Q: The target is a eukaryotic BolA-like protein, possibly one domain of it: MHAALAARLDAVHVKVTDVSGGCGSMFDIEVASEQFEGQSRVKQHRMVNEILKEEIKSMHGLTIRTMTPTQFANKA

The starting design is a 94-residue minibinder: SAERAVERFFARHRRRVARFAERNWDRIERRFERAGVDLSRVGLTVHGGRPMTPADIAFEMLLSLLKYALRSPSAAIRRLALREFAATERAARQ

Backbone model:
Amino acid sequence: MHAALAARLDAVHVKVTDVSGGCGSMFDIEVASEQFEGQSRVKQHRMVNEILKEEIKSMHGLTIRTMTPTQFANKA
Amino acid sequence: SAERAVERFFARHRRRVARFAERNWDRIERRFERAGVDLSRVGLTVHGGRPMTPADIAFEMLLSLLKYALRSPSAAIRRLALREFAATERAARQ
């Protein structure tokens, strides 16, 4: 997941956390990319879901937060 | 509880709410951004097994946004959430 998001979105930040106690079935994902600029949040999430579509098939669930580089910098 | 009311209505009227959310997401997003909501803090829940359609994404985004906004310390943001929920209810009942 991390490598695919970083490469395909040219992401400035990717954080993938297994929240299922190491079982690999539930994840919390943060991703920051310039490619999200000017895109509605629904469209940003469509981009992420398409990249991860095969991984999503084999897990119970995940939570995704998308942000622009400016939004990410403001969180730091 | 306003959050339970949102959850129940969304579950009962999933297809119509999803359609409304997809058609109206850009307007809704802009209104909450102008009110000061940082949507980067609103997480999308993705259920495993199948890819989400654009309408599924919009449904889950709107549900998460309203629940997040209803917990806001800002009365203005809470009122905006209730107004948008009422608009969703009206549209889904049509």

How does it sit?

A: Binder L44 and V46 lie on a strand whose backbone pairs with target I64 and L62. Two binder helices meet the target helix bearing R41, V42, H45 and R46, and loops flanking the strand add hydrogen bonds. All structures and outcomes here are computed predictions, with nothing measured in a lab.

Q: Binder loop residue S40 touches target M67 and Q71, and its backbone hydrogen-bonds to K75. Does S40T make the binder less effective?

A: No, it is predicted to be more effective, and becomes the reference, the design that later variants build on and are compared with. T40 keeps those neighbors and hydrogen-bonds to target K75. Its added methyl may steady the loop.

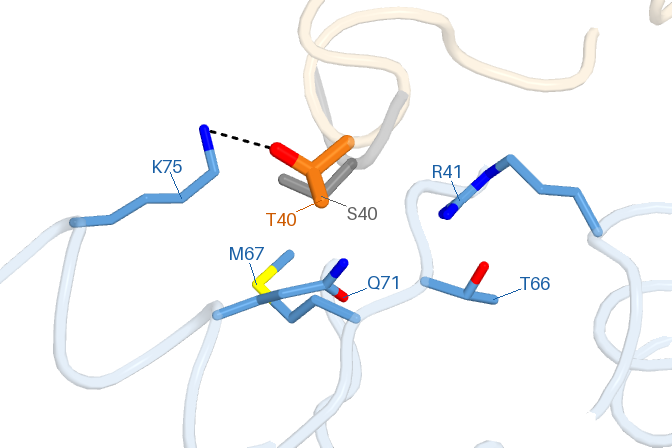
S40T beside target R41, T66, M67, Q71 and K75, with the old side chain gray, the new one orange and target residues blue. These views use one predicted model apiece and draw its polar contacts as dashes; the description keeps to bonds found in a majority of the models.

Q: On the binder strand, L44 rests against target H45. Does L44H improve binding, or is it a liability?

A: It's a large predicted liability. Histidine hydrogen-bonds to target H45 and N49, but binder V46 loses target I64, and binder G49 its backbone bond to target I56. The polar bonds apparently cannot replace leucine's fit.

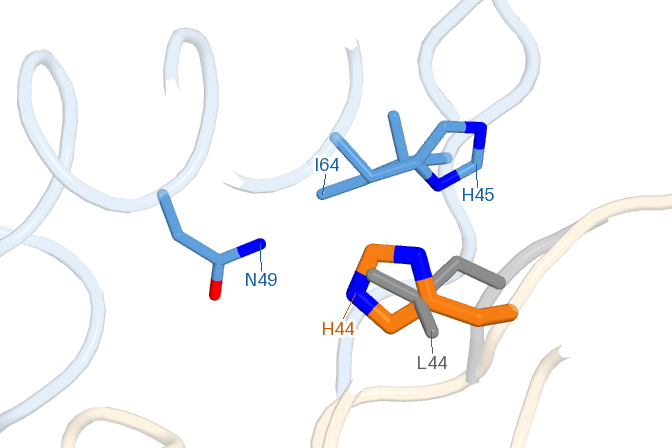
L44H with target H45, N49 and I64.

Q: E29, in the binder's first helix, touches target S40 and R41 and hydrogen-bonds to the latter's backbone. Is binding enhanced by E29L?

A: No, predicted binding is greatly diminished. Leucine keeps only the contact with target R41, and its inability to accept that hydrogen bond probably matters.

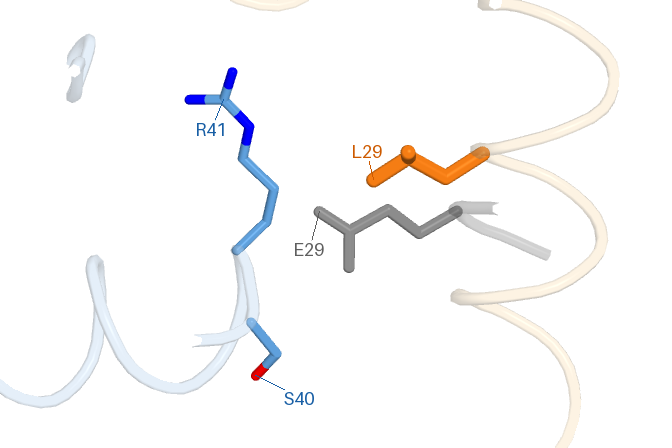
E29L with target S40 and R41.

Q: A58, in the binder's second helix, just grazes target V42. Is A58L likely to make the binder stickier?

A: No, predicted binding is about unchanged, so the reference stays. Binder L58 and M61 now meet target V42, but binder W25 loses it and binder E29 lets go of target R41. Gains and losses may cancel.

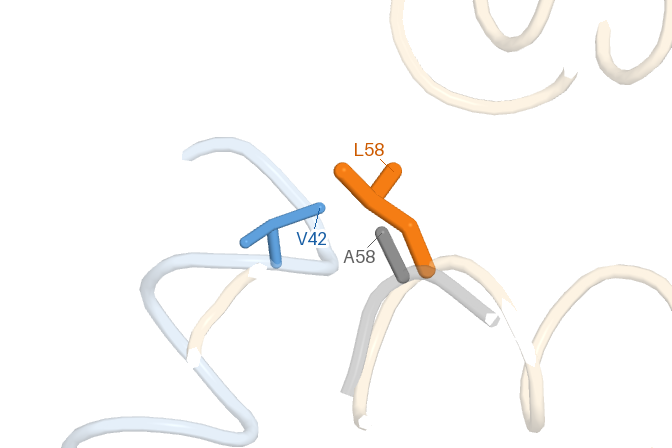
A58L with target V42.

Q: Binder loop residue G43 skims target T63, I64 and R65, and binder strand residue T45 hardly reaches target L62. Does G43P/T45I make a better or a worse binder?

A: A better one, as modelled, and the new reference. P43 lies against target T63 and R65, and I45 against T63. Binder L44 also gains target I64, and binder M61 target V42. Proline may stiffen the loop while isoleucine suits a strand, but neither can be credited alone.

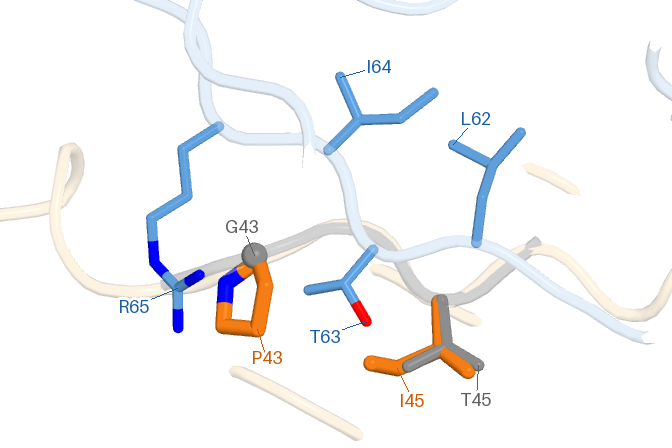
G43P/T45I with target L62, T63, I64 and R65.

Q: The binder's own R41, in a loop, brushes target R65. Does R41K render it less effective?

A: No, it is predicted to be about equally effective, and arginine stays. Lysine's contact is just as faint, probably leaving little to gain or lose.

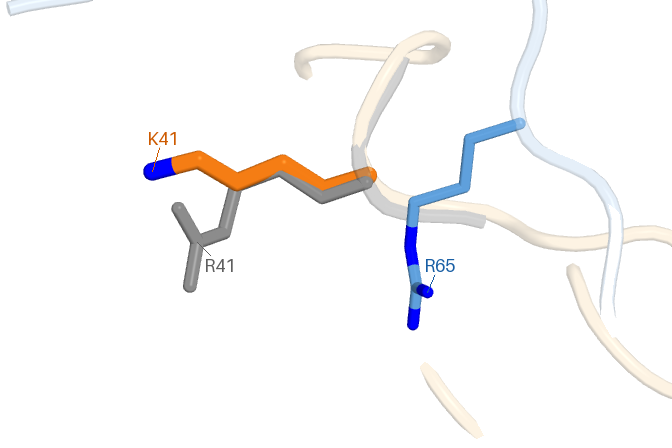
Binder R41K with target R65.

Q: Binder V46 nestles against target I56, L62 and I64, while binder loop residue G48 bonds backbone to backbone with target H60. Is V46A/G48D an improvement or a liability?

A: A severe liability in the prediction. Both positions lose their backbone bonds, with A46 only grazing target L62 and D48 target M59 and H60. Alanine may underfill the hydrophobic patch, or the loop may need glycine's flexibility.

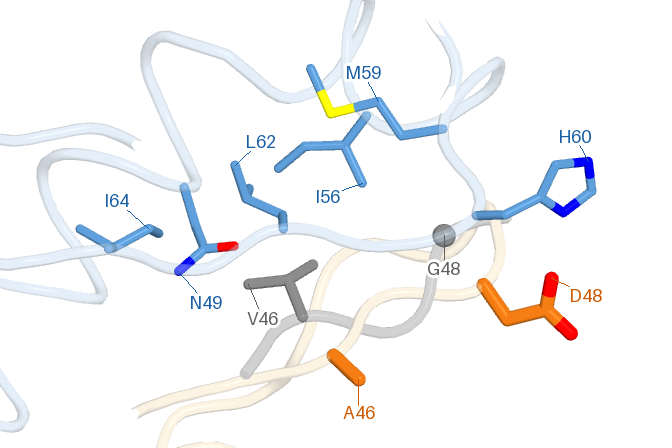
V46A/G48D with target N49, I56, M59, H60, L62 and I64.

Q: Binder L44 now touches target H45 and I64. Does L44Y enhance binding?

A: No, computed binding is sharply diminished. Tyrosine keeps the strand pairing and meets target R41 and H45, but no longer packs against I64. Binder E29 trades its bond to the backbone of target R41 for a salt bridge. The ring may be too bulky here.

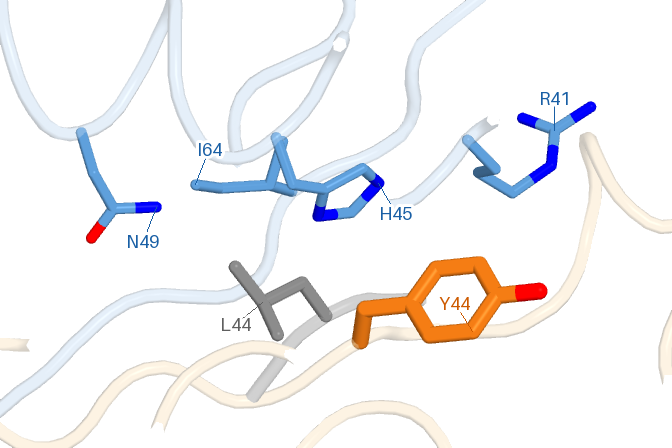
L44Y with target R41, H45, N49 and I64.

Q: Would E29Y, replacing the binder glutamate that holds target S40 and R41, make the binder stickier?

A: No, it is expected to be far less sticky. Tyrosine touches target R41 but, like leucine, loses target S40 and the backbone hydrogen bond, suggesting that packing alone is insufficient.

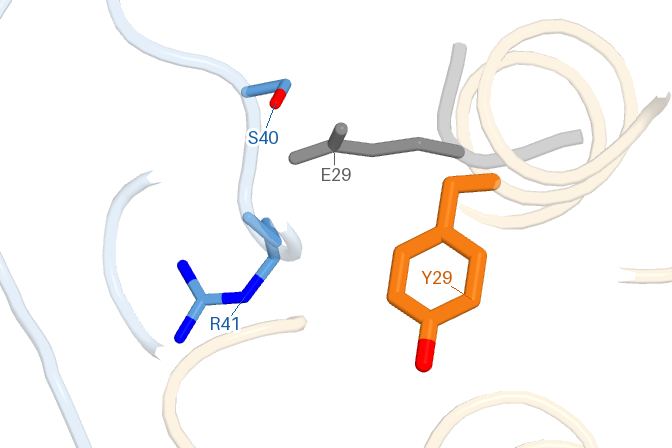
E29Y with target S40 and R41.

Q: Binder V46 sits among target I56, L62 and I64, and binder A58 near target V42. Is V46I/A58Y a better or a worse binder?

A: Much worse, by prediction. I46 keeps those partners and adds target N49. Y58 reaches target V42, while binder W25 loses target R41 and V42. Tyrosine may crowd the tryptophan, though either substitution could be responsible.

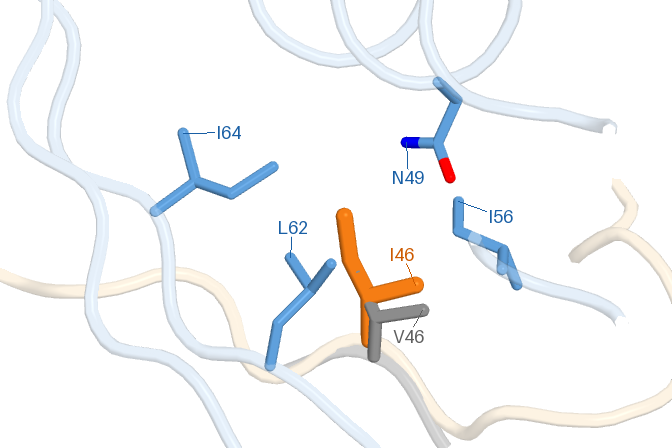
V46I with target N49, I56, L62 and I64.

Q: Binder P43 meets target T63 and R65, and M61, in the binder's second helix, meets target R41, V42 and H45. Does P43A/M61S make the binder less effective?

A: Yes, far less in the model. A43 retains only target R65. S61 hydrogen-bonds to target H45 but gives up methionine's packing, and binder I57 loses target V42 and H45. Reduced nonpolar contact at either site could explain it.

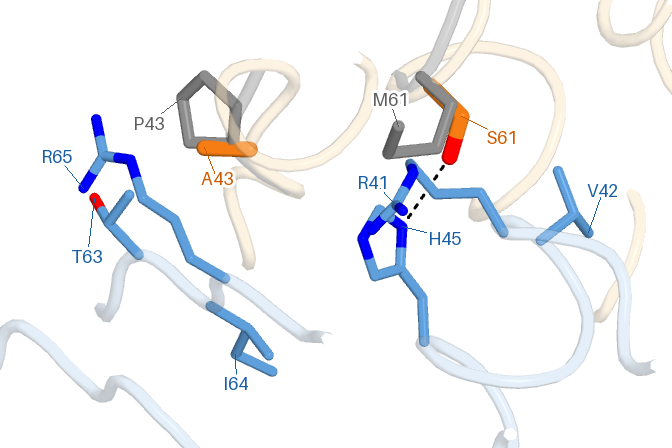
P43A/M61S with target R41, V42, H45, T63, I64 and R65.

Q: P43Q/V46T replaces that same proline and the binder valine facing target I56, L62 and I64. Does it help binding or hurt it?

A: It hurts predicted binding badly. Q43 loses target T63, as does binder I45, and T46 loses target I64. Threonine's hydroxyl may suit this greasy patch poorly, but its effect cannot be separated from losing proline.

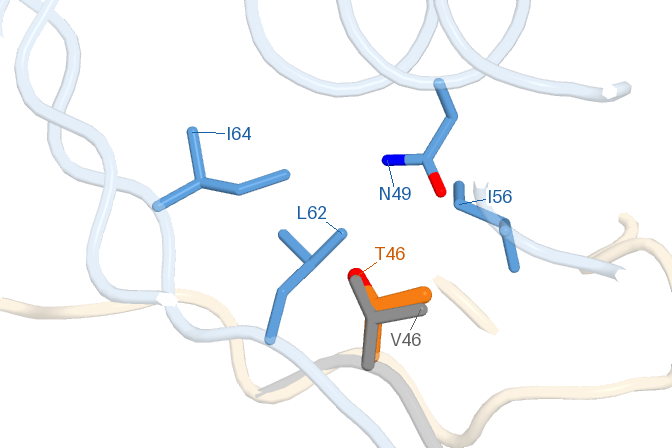
V46T with target N49, I56, L62 and I64.

Q: With binder M61 against target R41, V42 and H45, is binding enhanced by M61L?

A: Yes, predicted binding is enhanced, and this variant becomes the reference. Leucine touches the same residues, so the contacts don't explain the gain. Perhaps a less flexible side chain costs less to hold in place.

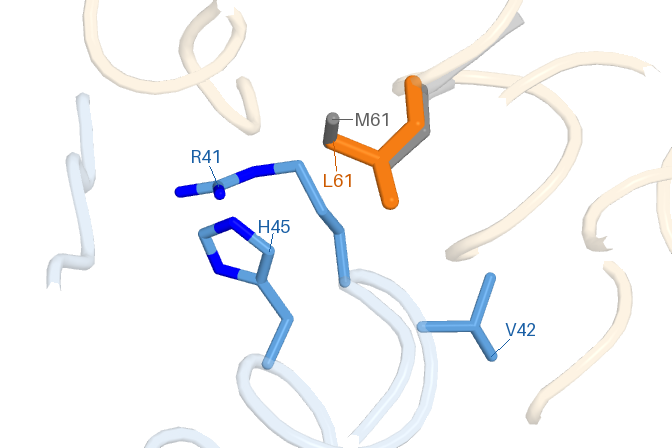
M61L with target R41, V42 and H45.

Q: E29N/L61V changes that leucine and the binder glutamate bonded to target R41. Is it likely to be stickier?

A: No, it is predicted to be much less sticky. N29 scarcely reaches target R41, and V61 only brushes target H45. Both may be too short, though their shares are unknown.

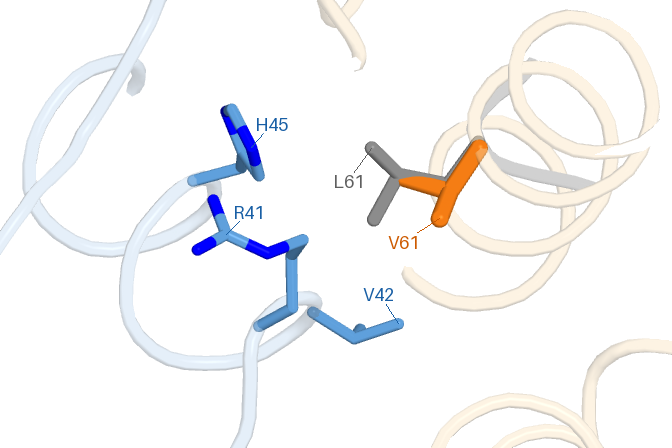
L61V with target R41, V42 and H45.

Q: Binder A58 still only grazes target V42. Does A58V make a better or a worse binder?

A: Neither; predicted binding stays comparable, and alanine remains. V58 meets target V42, and binder G49 and P51 gain contacts, but binder W25 loses target R41 and binder I57 loses target V42. It looks like another even trade.

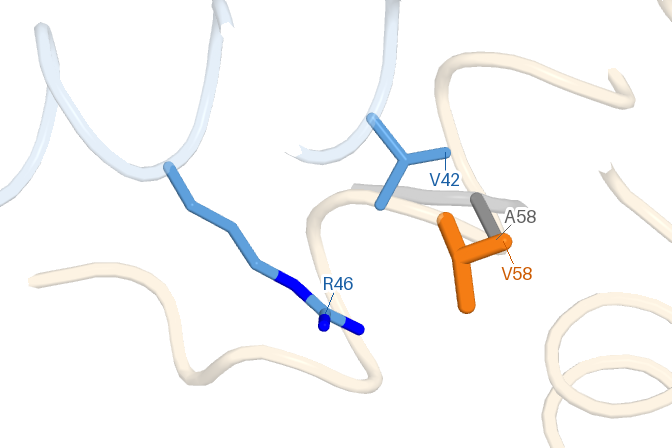
A58V with target V42 and R46.

Q: Does E29R, reversing the binder's charge beside target S40 and R41, render it less effective?

A: Yes, far less, as computed. Arginine finds no stable contact, and binder L39 loses its backbone hydrogen bond to target R41. Repulsion may contribute, but neutral replacements also fare badly, pointing to the loss of glutamate's hydrogen bond.

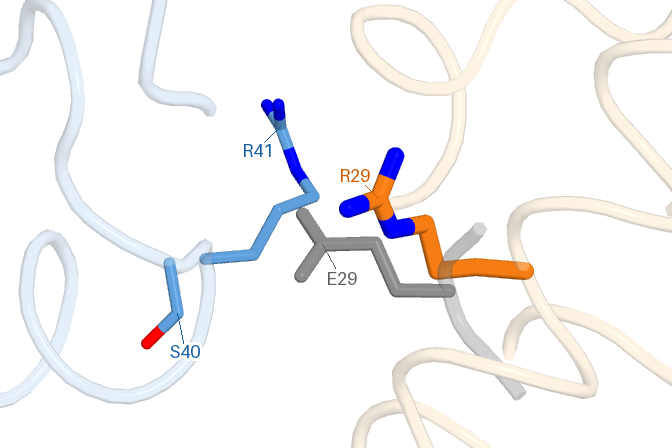
E29R with target S40 and R41.

Q: Which design is best overall?

A: S40T/G43P/T45I/M61L, predicted to bind far better than the start, with a confidently modelled interface: SAERAVERFFARHRRRVARFAERNWDRIERRFERAGVDLTRVPLIVHGGRPMTPADIAFELLLSLLKYALRSPSAAIRRLALREFAATERAARQ

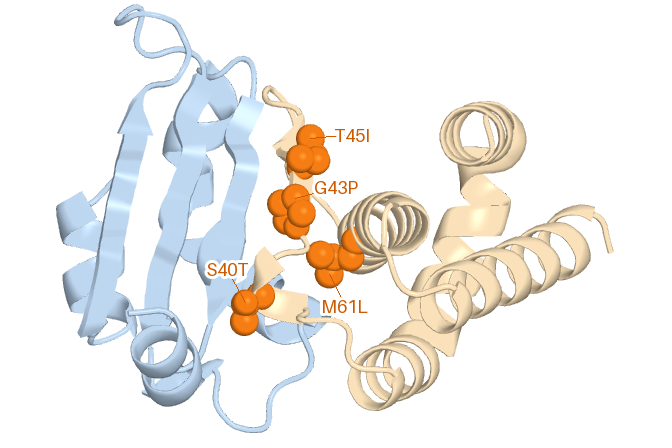
The final complex, with the target pale blue, the binder pale orange and side chains that differ from the start as orange spheres.

Q: What does this target want from a binder?

A: The predictions favor a strand paired with target L62 and I64, carrying leucine at binder position 44 and valine at 46, followed by a glycine-rich loop. They favor binder P43 and I45 together over target T63, and binder T40 beside target M67, Q71 and K75. Against the target helix, they favor glutamate at binder position 29 to bond with the backbone of target R41, plus hydrophobic packing from binder W25, I57 and L61.

They disfavor replacing binder E29, or putting histidine or tyrosine at 44. Smaller or polar residues at binder positions 46 and 61 also look risky, though that evidence comes from paired substitutions. Lysine at binder position 41, and leucine or valine at 58, bring no predicted gain.